# Reshaping a minibinder for a GFA family protein

The target is a GFA family protein from Pseudoteredinibacter, possibly a single domain of it: MHGACRCGQVRYQLKSLPLYSGYCHCHACQKRNSSPCVSLFLIQKKEIDFSGKTSCFSIIGGSGKEMIEHRCQDCGDAIYSDLKVLDDVIVCLASTLEKPEDFKPEGHLWVSSRDPRFEINDDLEQQAGPPMQMMPYLAK

The starting design is an 82-residue minibinder: MSPEIEEIVEEIIEELVGEYGFDEGDGEEVMEEIREDYADDTGEDEDSEEAIYSRWYDIVANRLQSKFFDKRRKEKNRRAAQ

The target site combines hydrophobic residues (Leu19, Leu86, Val89, Met134, Pro136 and Tyr137) with polar and charged ones (Gln44, Lys46, Glu47, Asp88 and Glu106). The binder meets it mainly with its third helix, assisted by its own Tyr20 and Phe22. Each round mutates the best design so far, called the incumbent. All structures and outcomes here are computed predictions, with no laboratory measurement behind them.

## Round 1: Phe22→Trp and Arg73→Glu

Relative to the incumbent, these mutations make a poorer predicted binder. Binder Phe22 rests against target Pro136, while Arg73 hydrogen-bonds to target Gln44 and forms a salt bridge with Glu47. The variant cannot be placed reliably. Glutamate would repel Glu47, although the bulkier tryptophan could also be responsible.

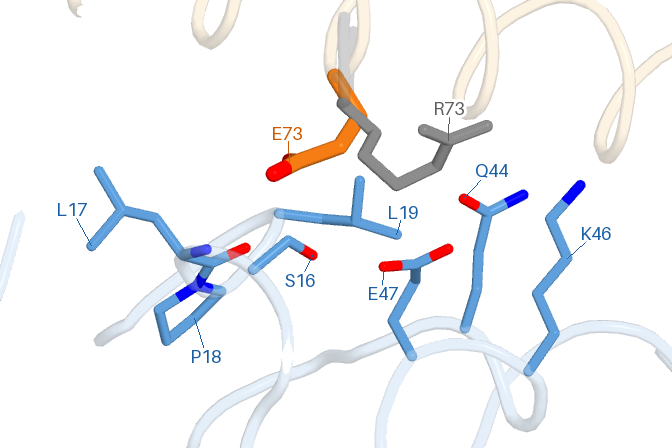
Arg73→Glu overlaid on the earlier pose near target Gln44, Lys46 and Glu47, with the old side chain gray, the new one orange and target residues blue. Throughout, dashed lines are the polar contacts of just the one model drawn; the description keeps to bonds found in a majority of the models.

## Round 2: Phe68→Leu and Lys76→Phe

The predicted effect on binding is negative. Binder Phe68 lies against target Gln133. Lys76 hydrogen-bonds to the target backbone at Pro18 and Leu19 and pairs with Glu106, none of which a phenylalanine side chain can do. That is a plausible cost, but no dependable pose emerges and the two mutations remain confounded.

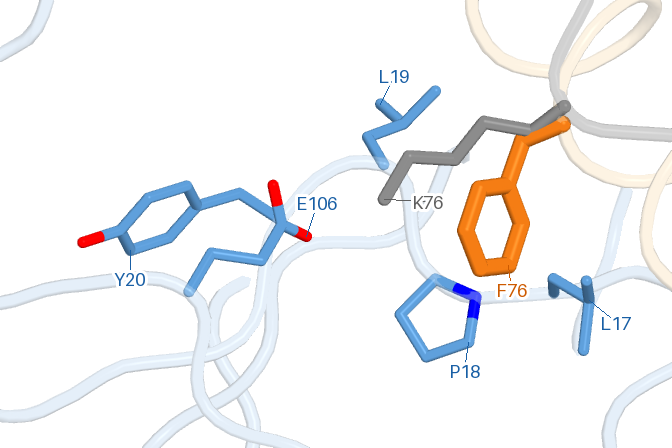
Lys76→Phe overlaid on the earlier pose, beside target Pro18, Leu19 and Glu106.

## Round 3: Arg73→His

Introducing this mutation is expected to lower binding, and the variant's placement is uncertain. Histidine is shorter than arginine and mostly uncharged at neutral pH, so it probably cannot maintain the links to target Gln44 and Glu47.

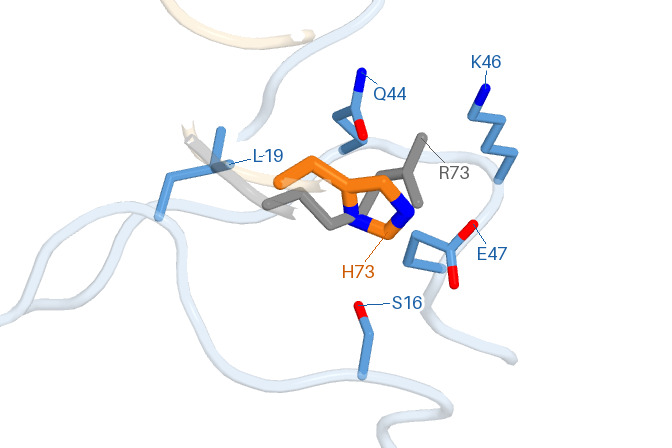
Arg73→His with target Ser16, Gln44, Lys46 and Glu47.

## Round 4: Asp70→Met and Arg72→Asn

Against this pair, the incumbent has the advantage in predicted binding. Binder Asp70 hydrogen-bonds to target Gln44 and forms a salt bridge with Lys46. Arg72 touches target Leu19, bonds to its backbone and pairs with Glu106. Both replacements remove a charge, and asparagine also offers Leu19 less nonpolar surface. With no convincing complex to inspect, either could be responsible.

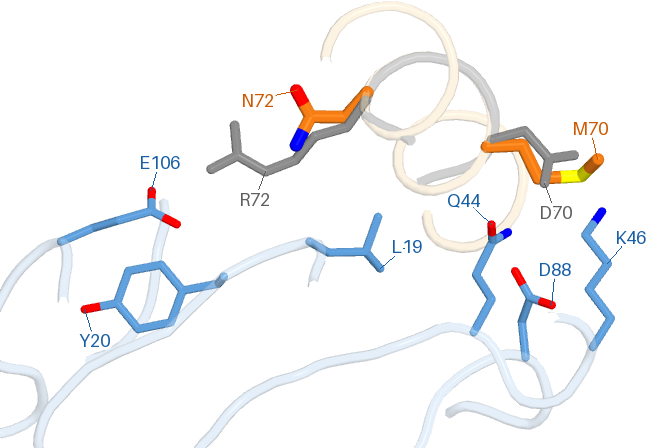
Arg72→Asn and Asp70→Met overlaid on the earlier pose, near target Leu19, Gln44, Lys46 and Glu106.

## Round 5: Asn62→Trp

This mutation likely disfavors complex formation, and the prediction settles on no reliable arrangement. Binder Asn62 hydrogen-bonds to the backbone of target Asp87. A large indole ring may be unable to reproduce that geometry, or may simply crowd the target's loop.

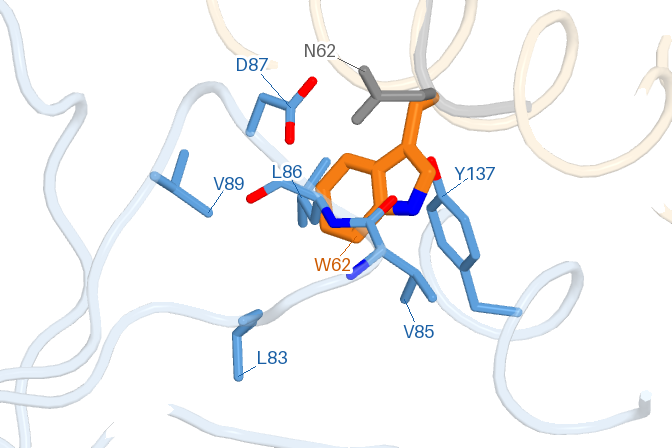
Asn62→Trp overlaid on the earlier pose, near target Val85, Leu86 and Asp87.

## Round 6: Phe22→Lys and Asp58→Ala

The verdict is reduced predicted binding, with no trustworthy pose. Lysine puts a flexible, charged chain where the binder's ring met target Pro136. Binder Asp58 bonds to target Tyr137 through its own backbone, which alanine retains. Suspicion therefore leans toward position 22, although neither mutation is tested alone.

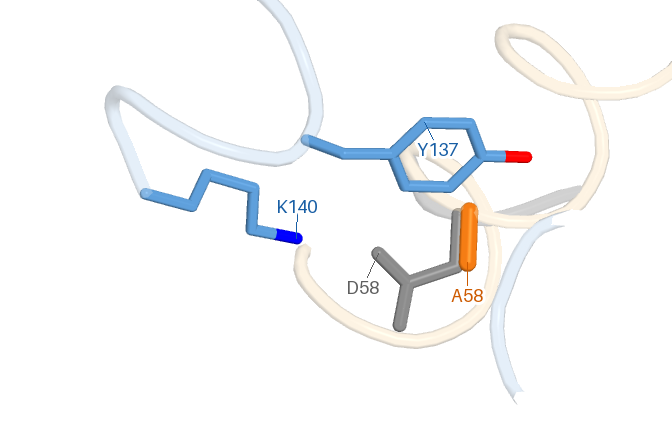
Asp58→Ala overlaid on the earlier pose, beside target Tyr137 and Lys140.

## Round 7: Phe69→Glu and Asp70→Glu

These mutations make the design a poorer predicted binder than the incumbent. Binder Phe69 nestles among target Leu19, Leu42, Leu86, Val89 and Met134, where burying a carboxylate should be costly. Asp70→Glu keeps its charge but lengthens the side chain facing target Gln44 and Lys46. The variant's position is unresolved, so the lost ring is only the likelier cause.

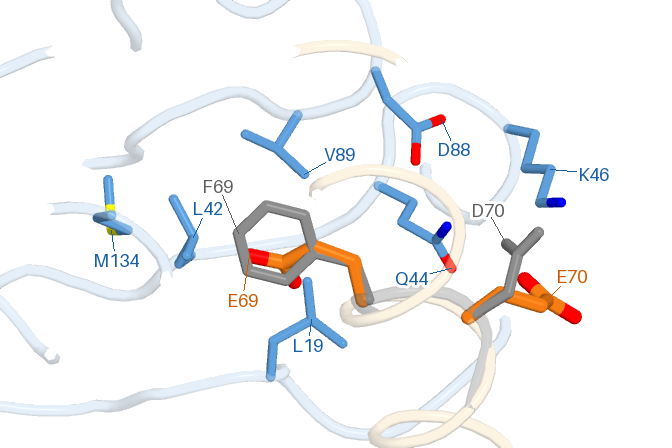
Phe69→Glu and Asp70→Glu overlaid on the earlier pose, among target Leu19, Leu42, Gln44, Lys46, Val89 and Met134.

## Round 8: Lys76→Arg and Asn77→Asp

The effect on modelled binding is negative, and no credible pose results. Arginine keeps the binder's positive charge near target Glu106, but its broad tip may fit the nearby backbone less well than lysine's. Binder Asn77 only grazes target Ser16 and Leu17, and aspartate adds a charge there. Their separate effects are unknown.

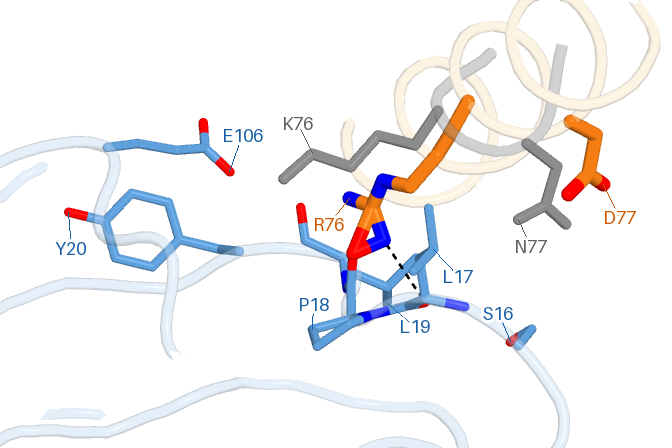
Lys76→Arg and Asn77→Asp with target Ser16, Leu17, Pro18, Leu19 and Glu106.

## Round 9: Arg72→Ile

Introducing this mutation is predicted to raise binding greatly. Arginine's salt bridge to target Glu106 and its hydrogen bond to the Leu19 backbone both disappear. Isoleucine keeps the side-chain contact with Leu19 and adds one with target Met134. Elsewhere, binder Tyr20 gains contact with target Tyr137.

The inference is that this position suits a compact hydrophobe. Exposed salt bridges compete with water and can be worth less than snug nonpolar packing, especially when another residue, here binder Lys76, already pairs with the same acid. This reading also fits round 4, where polar asparagine offered no such packing. Ile72 is carried forward in the new incumbent.

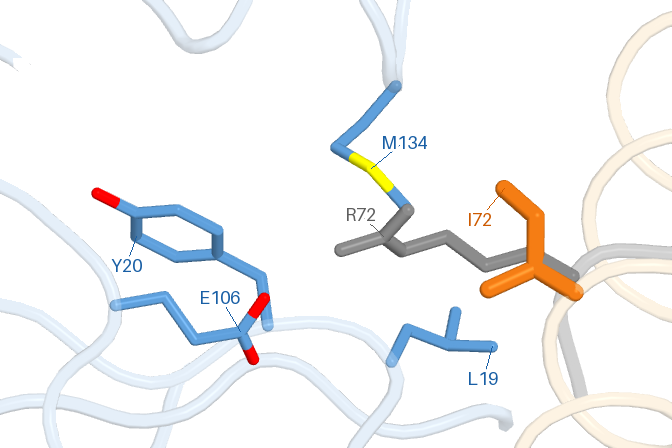
Arg72→Ile with target Leu19, Tyr20, Glu106 and Met134.

## Round 10: Ala81→Arg

Variant and incumbent roughly tie in predicted binding. Position 81 lies at the far end of the binder's third helix, and neither side chain engages the target consistently. The added charge apparently finds no partner, and Ala81 stays.

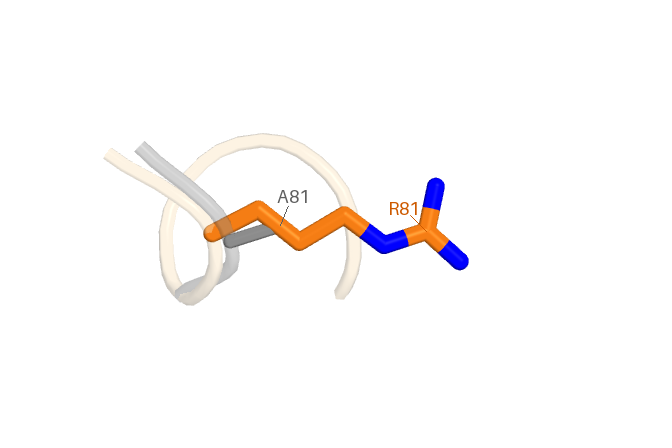
Ala81→Arg, with no target residue close enough to draw.

## Round 11: Lys76→Asn

This mutation likely disfavors complex formation. In the incumbent, Lys76 lies along target Leu19, bonds to its backbone and forms a salt bridge with Glu106. Asparagine instead touches target Leu17 and bonds to the Pro18 backbone. These new contacts seem a poor exchange, perhaps because Lys76 has been the binder's remaining partner for Glu106 since round 9. Lysine is kept.

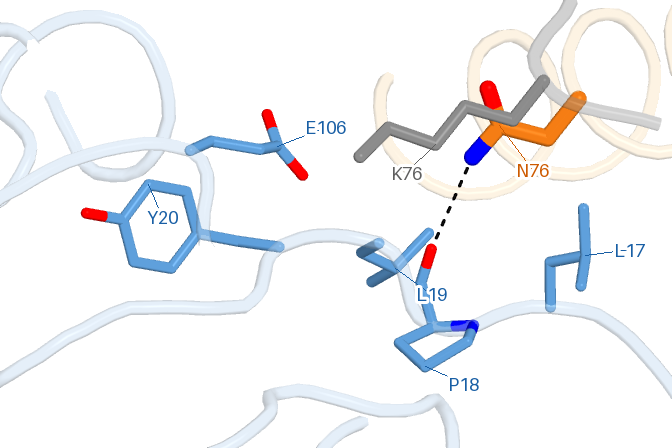
Lys76→Asn with target Leu17, Pro18, Leu19 and Glu106.

## Round 12: Ala61→Leu and Gln65→Ala

The verdict is greatly improved predicted binding. Binder position 61 contacts target Tyr137 before and after, but leucine offers the ring more hydrophobic surface. Binder Gln65 lay against target Leu86 and Tyr137 and bonded to the Met134 backbone, whereas alanine only brushes the first two. Binder Phe22 also loses its contact with target Pro136, and Phe68 its contact with Gln133.

The contacts alone do not explain so large a gain. Leucine may cover Tyr137 better, while alanine may relieve crowding and stabilize the helix. Neither mutation can claim the credit alone, and both enter the new incumbent.

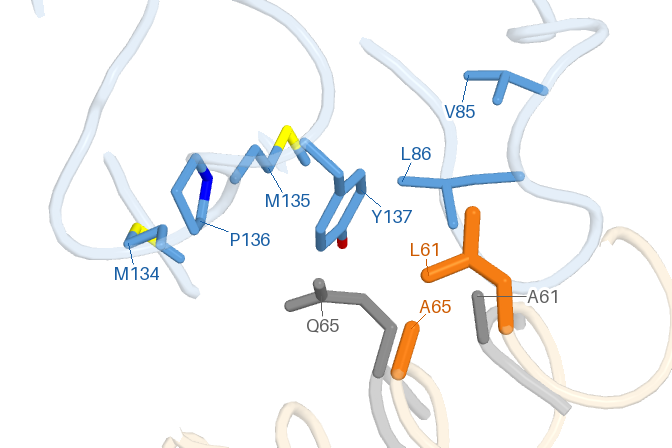
Gln65→Ala and Ala61→Leu with target Leu86, Met134, Pro136 and Tyr137.

## Round 13: Arg73→Lys

Relative to the incumbent, this mutation makes a far poorer predicted binder, with no dependable placement on the target. Lysine preserves the charge, so charge alone seems insufficient. Arginine's longer reach and branched guanidinium group probably let it engage target Gln44 and Glu47 together, an explanation that also fits the histidine and glutamate results. Arg73 stays.

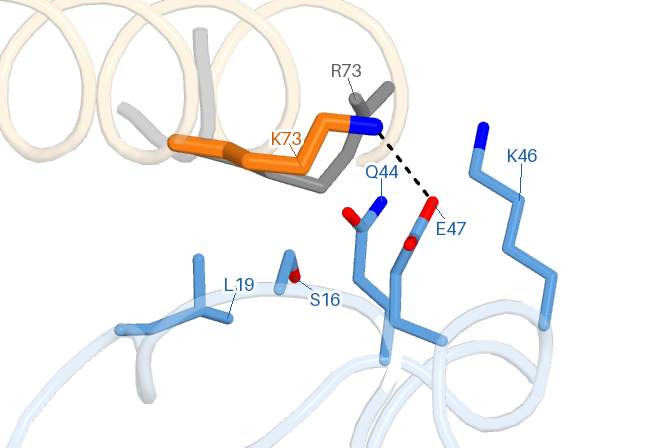
Arg73→Lys with target Ser16, Gln44, Lys46 and Glu47.

## Round 14: Arg79→Lys

The predicted effect on binding is essentially neutral. This is the same exchange as in round 13, but at binder position 79 neither residue holds a lasting target contact. How conservative a mutation is depends on the job the side chain does. The incumbent is unchanged.

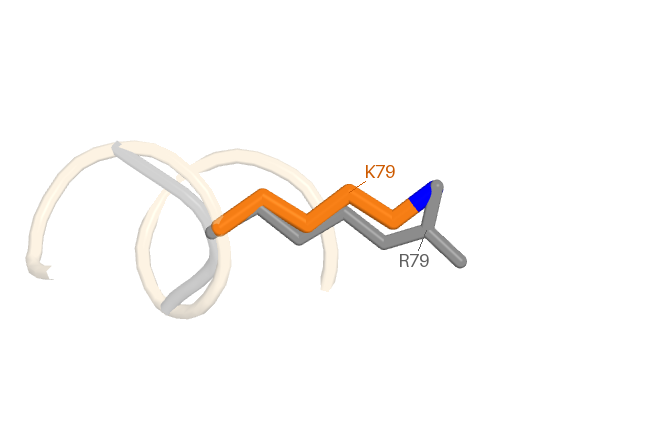
Arg79→Lys, with no target residue within drawing range.

## Round 15: Gly25→Glu and Glu46→Thr

Introducing these mutations is expected to lower binding. Gly25 sits in the binder's second helix and Glu46 in a binder loop, and neither position makes steady target contact before or after. However, binder Ser66 stops packing against target Asp88, and binder Asp70 no longer sits close to that like charge. A subtle shift in the helix is possible, but the cause is unclear. Both mutations are dropped.

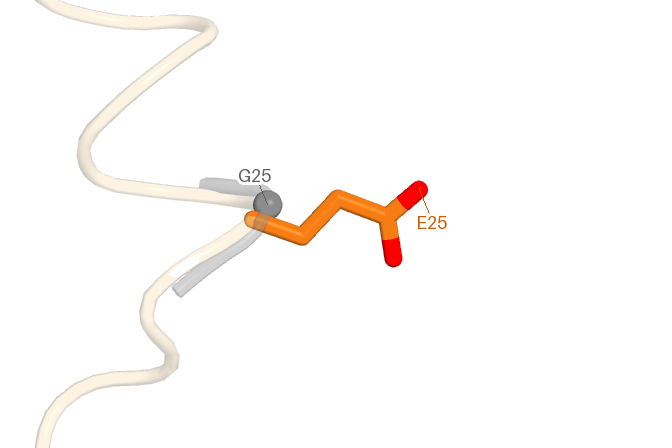
Gly25→Glu, with no target residue near enough to show.

## Round 16: Glu4→Lys and Glu24→Pro

The incumbent holds a large advantage over this variant in predicted binding. Neither the old nor the new residues engage the target, so contacts give no explanation. Proline lacks a backbone amide hydrogen and might disturb the binder's second helix, while the charge reversal could alter interactions in its first. Neither is kept.

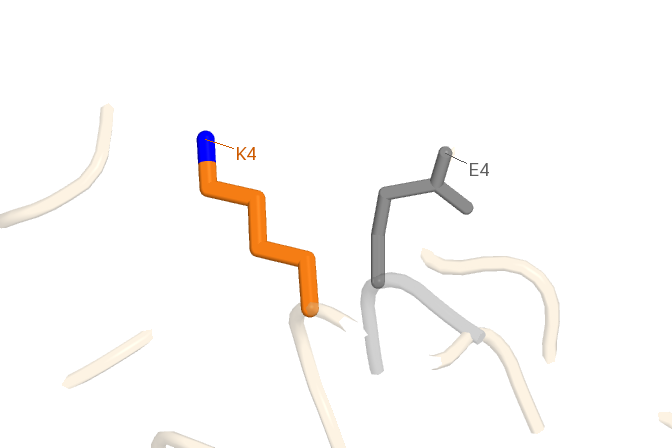
Glu4→Lys, with no target residue close enough to draw.

## Round 17: Ile5→Val

This mutation likely leaves complex formation about the same. It trims a methyl group from the binder's first helix, where neither isoleucine nor valine makes persistent target contact. The incumbent stands.

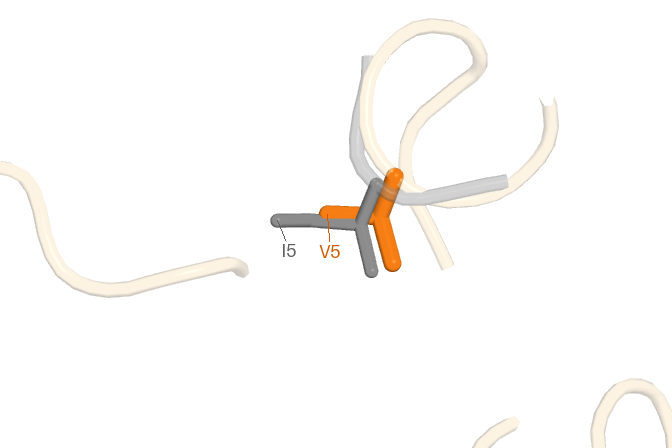
Ile5→Val, with no target residue within drawing range.

## The best design

The best design is the round 12 variant, which carries Ala61→Leu, Gln65→Ala and Arg72→Ile: MSPEIEEIVEEIIEELVGEYGFDEGDGEEVMEEIREDYADDTGEDEDSEEAIYSRWYDIVLNRLASKFFDKIRKEKNRRAAQ

Its predicted binding is far better than that of the starting design, and its interface is modelled with confidence.

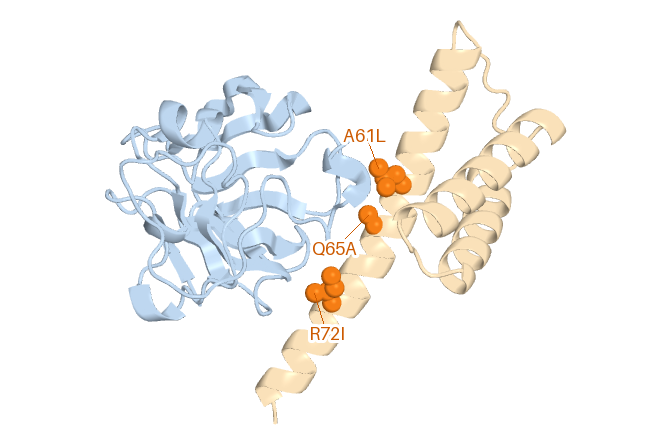
The final complex, with the target pale blue, the binder pale orange and side chains that differ from the start shown as orange spheres.

## What this target wants from a binder

The predictions favor a helix that presents a hydrophobic face. Binder Phe69 sits at its center, among target Leu19, Leu86, Val89, Met134 and Met135. Beside it, position 72 prefers isoleucine against Leu19 and Met134, and Phe68 also meets Met134. Binder Tyr20, Phe22 and Leu61 gather around target Tyr137, with Leu61 and a small Ala65 favored as a pair.

Around this face, the predictions favor precisely shaped polar residues. Single mutations support arginine at 73 for target Gln44 and Glu47, lysine at 76 for Glu106 and the Leu19 backbone, and asparagine at 62 for the backbone at Val85 and Asp87. Binder Asp70 pairs with target Lys46 and Ser66 bonds to Asp88, although neither is tested alone.

The predictions argue against tryptophan at 62, a short neutral residue at 76, and replacing Arg73 even with lysine. On evidence from paired mutations, they also discourage charge at 69 and proline in the second helix. The tested changes at binder positions 5, 79 and 81 make little predicted difference, but a position without target contacts is not automatically free to change.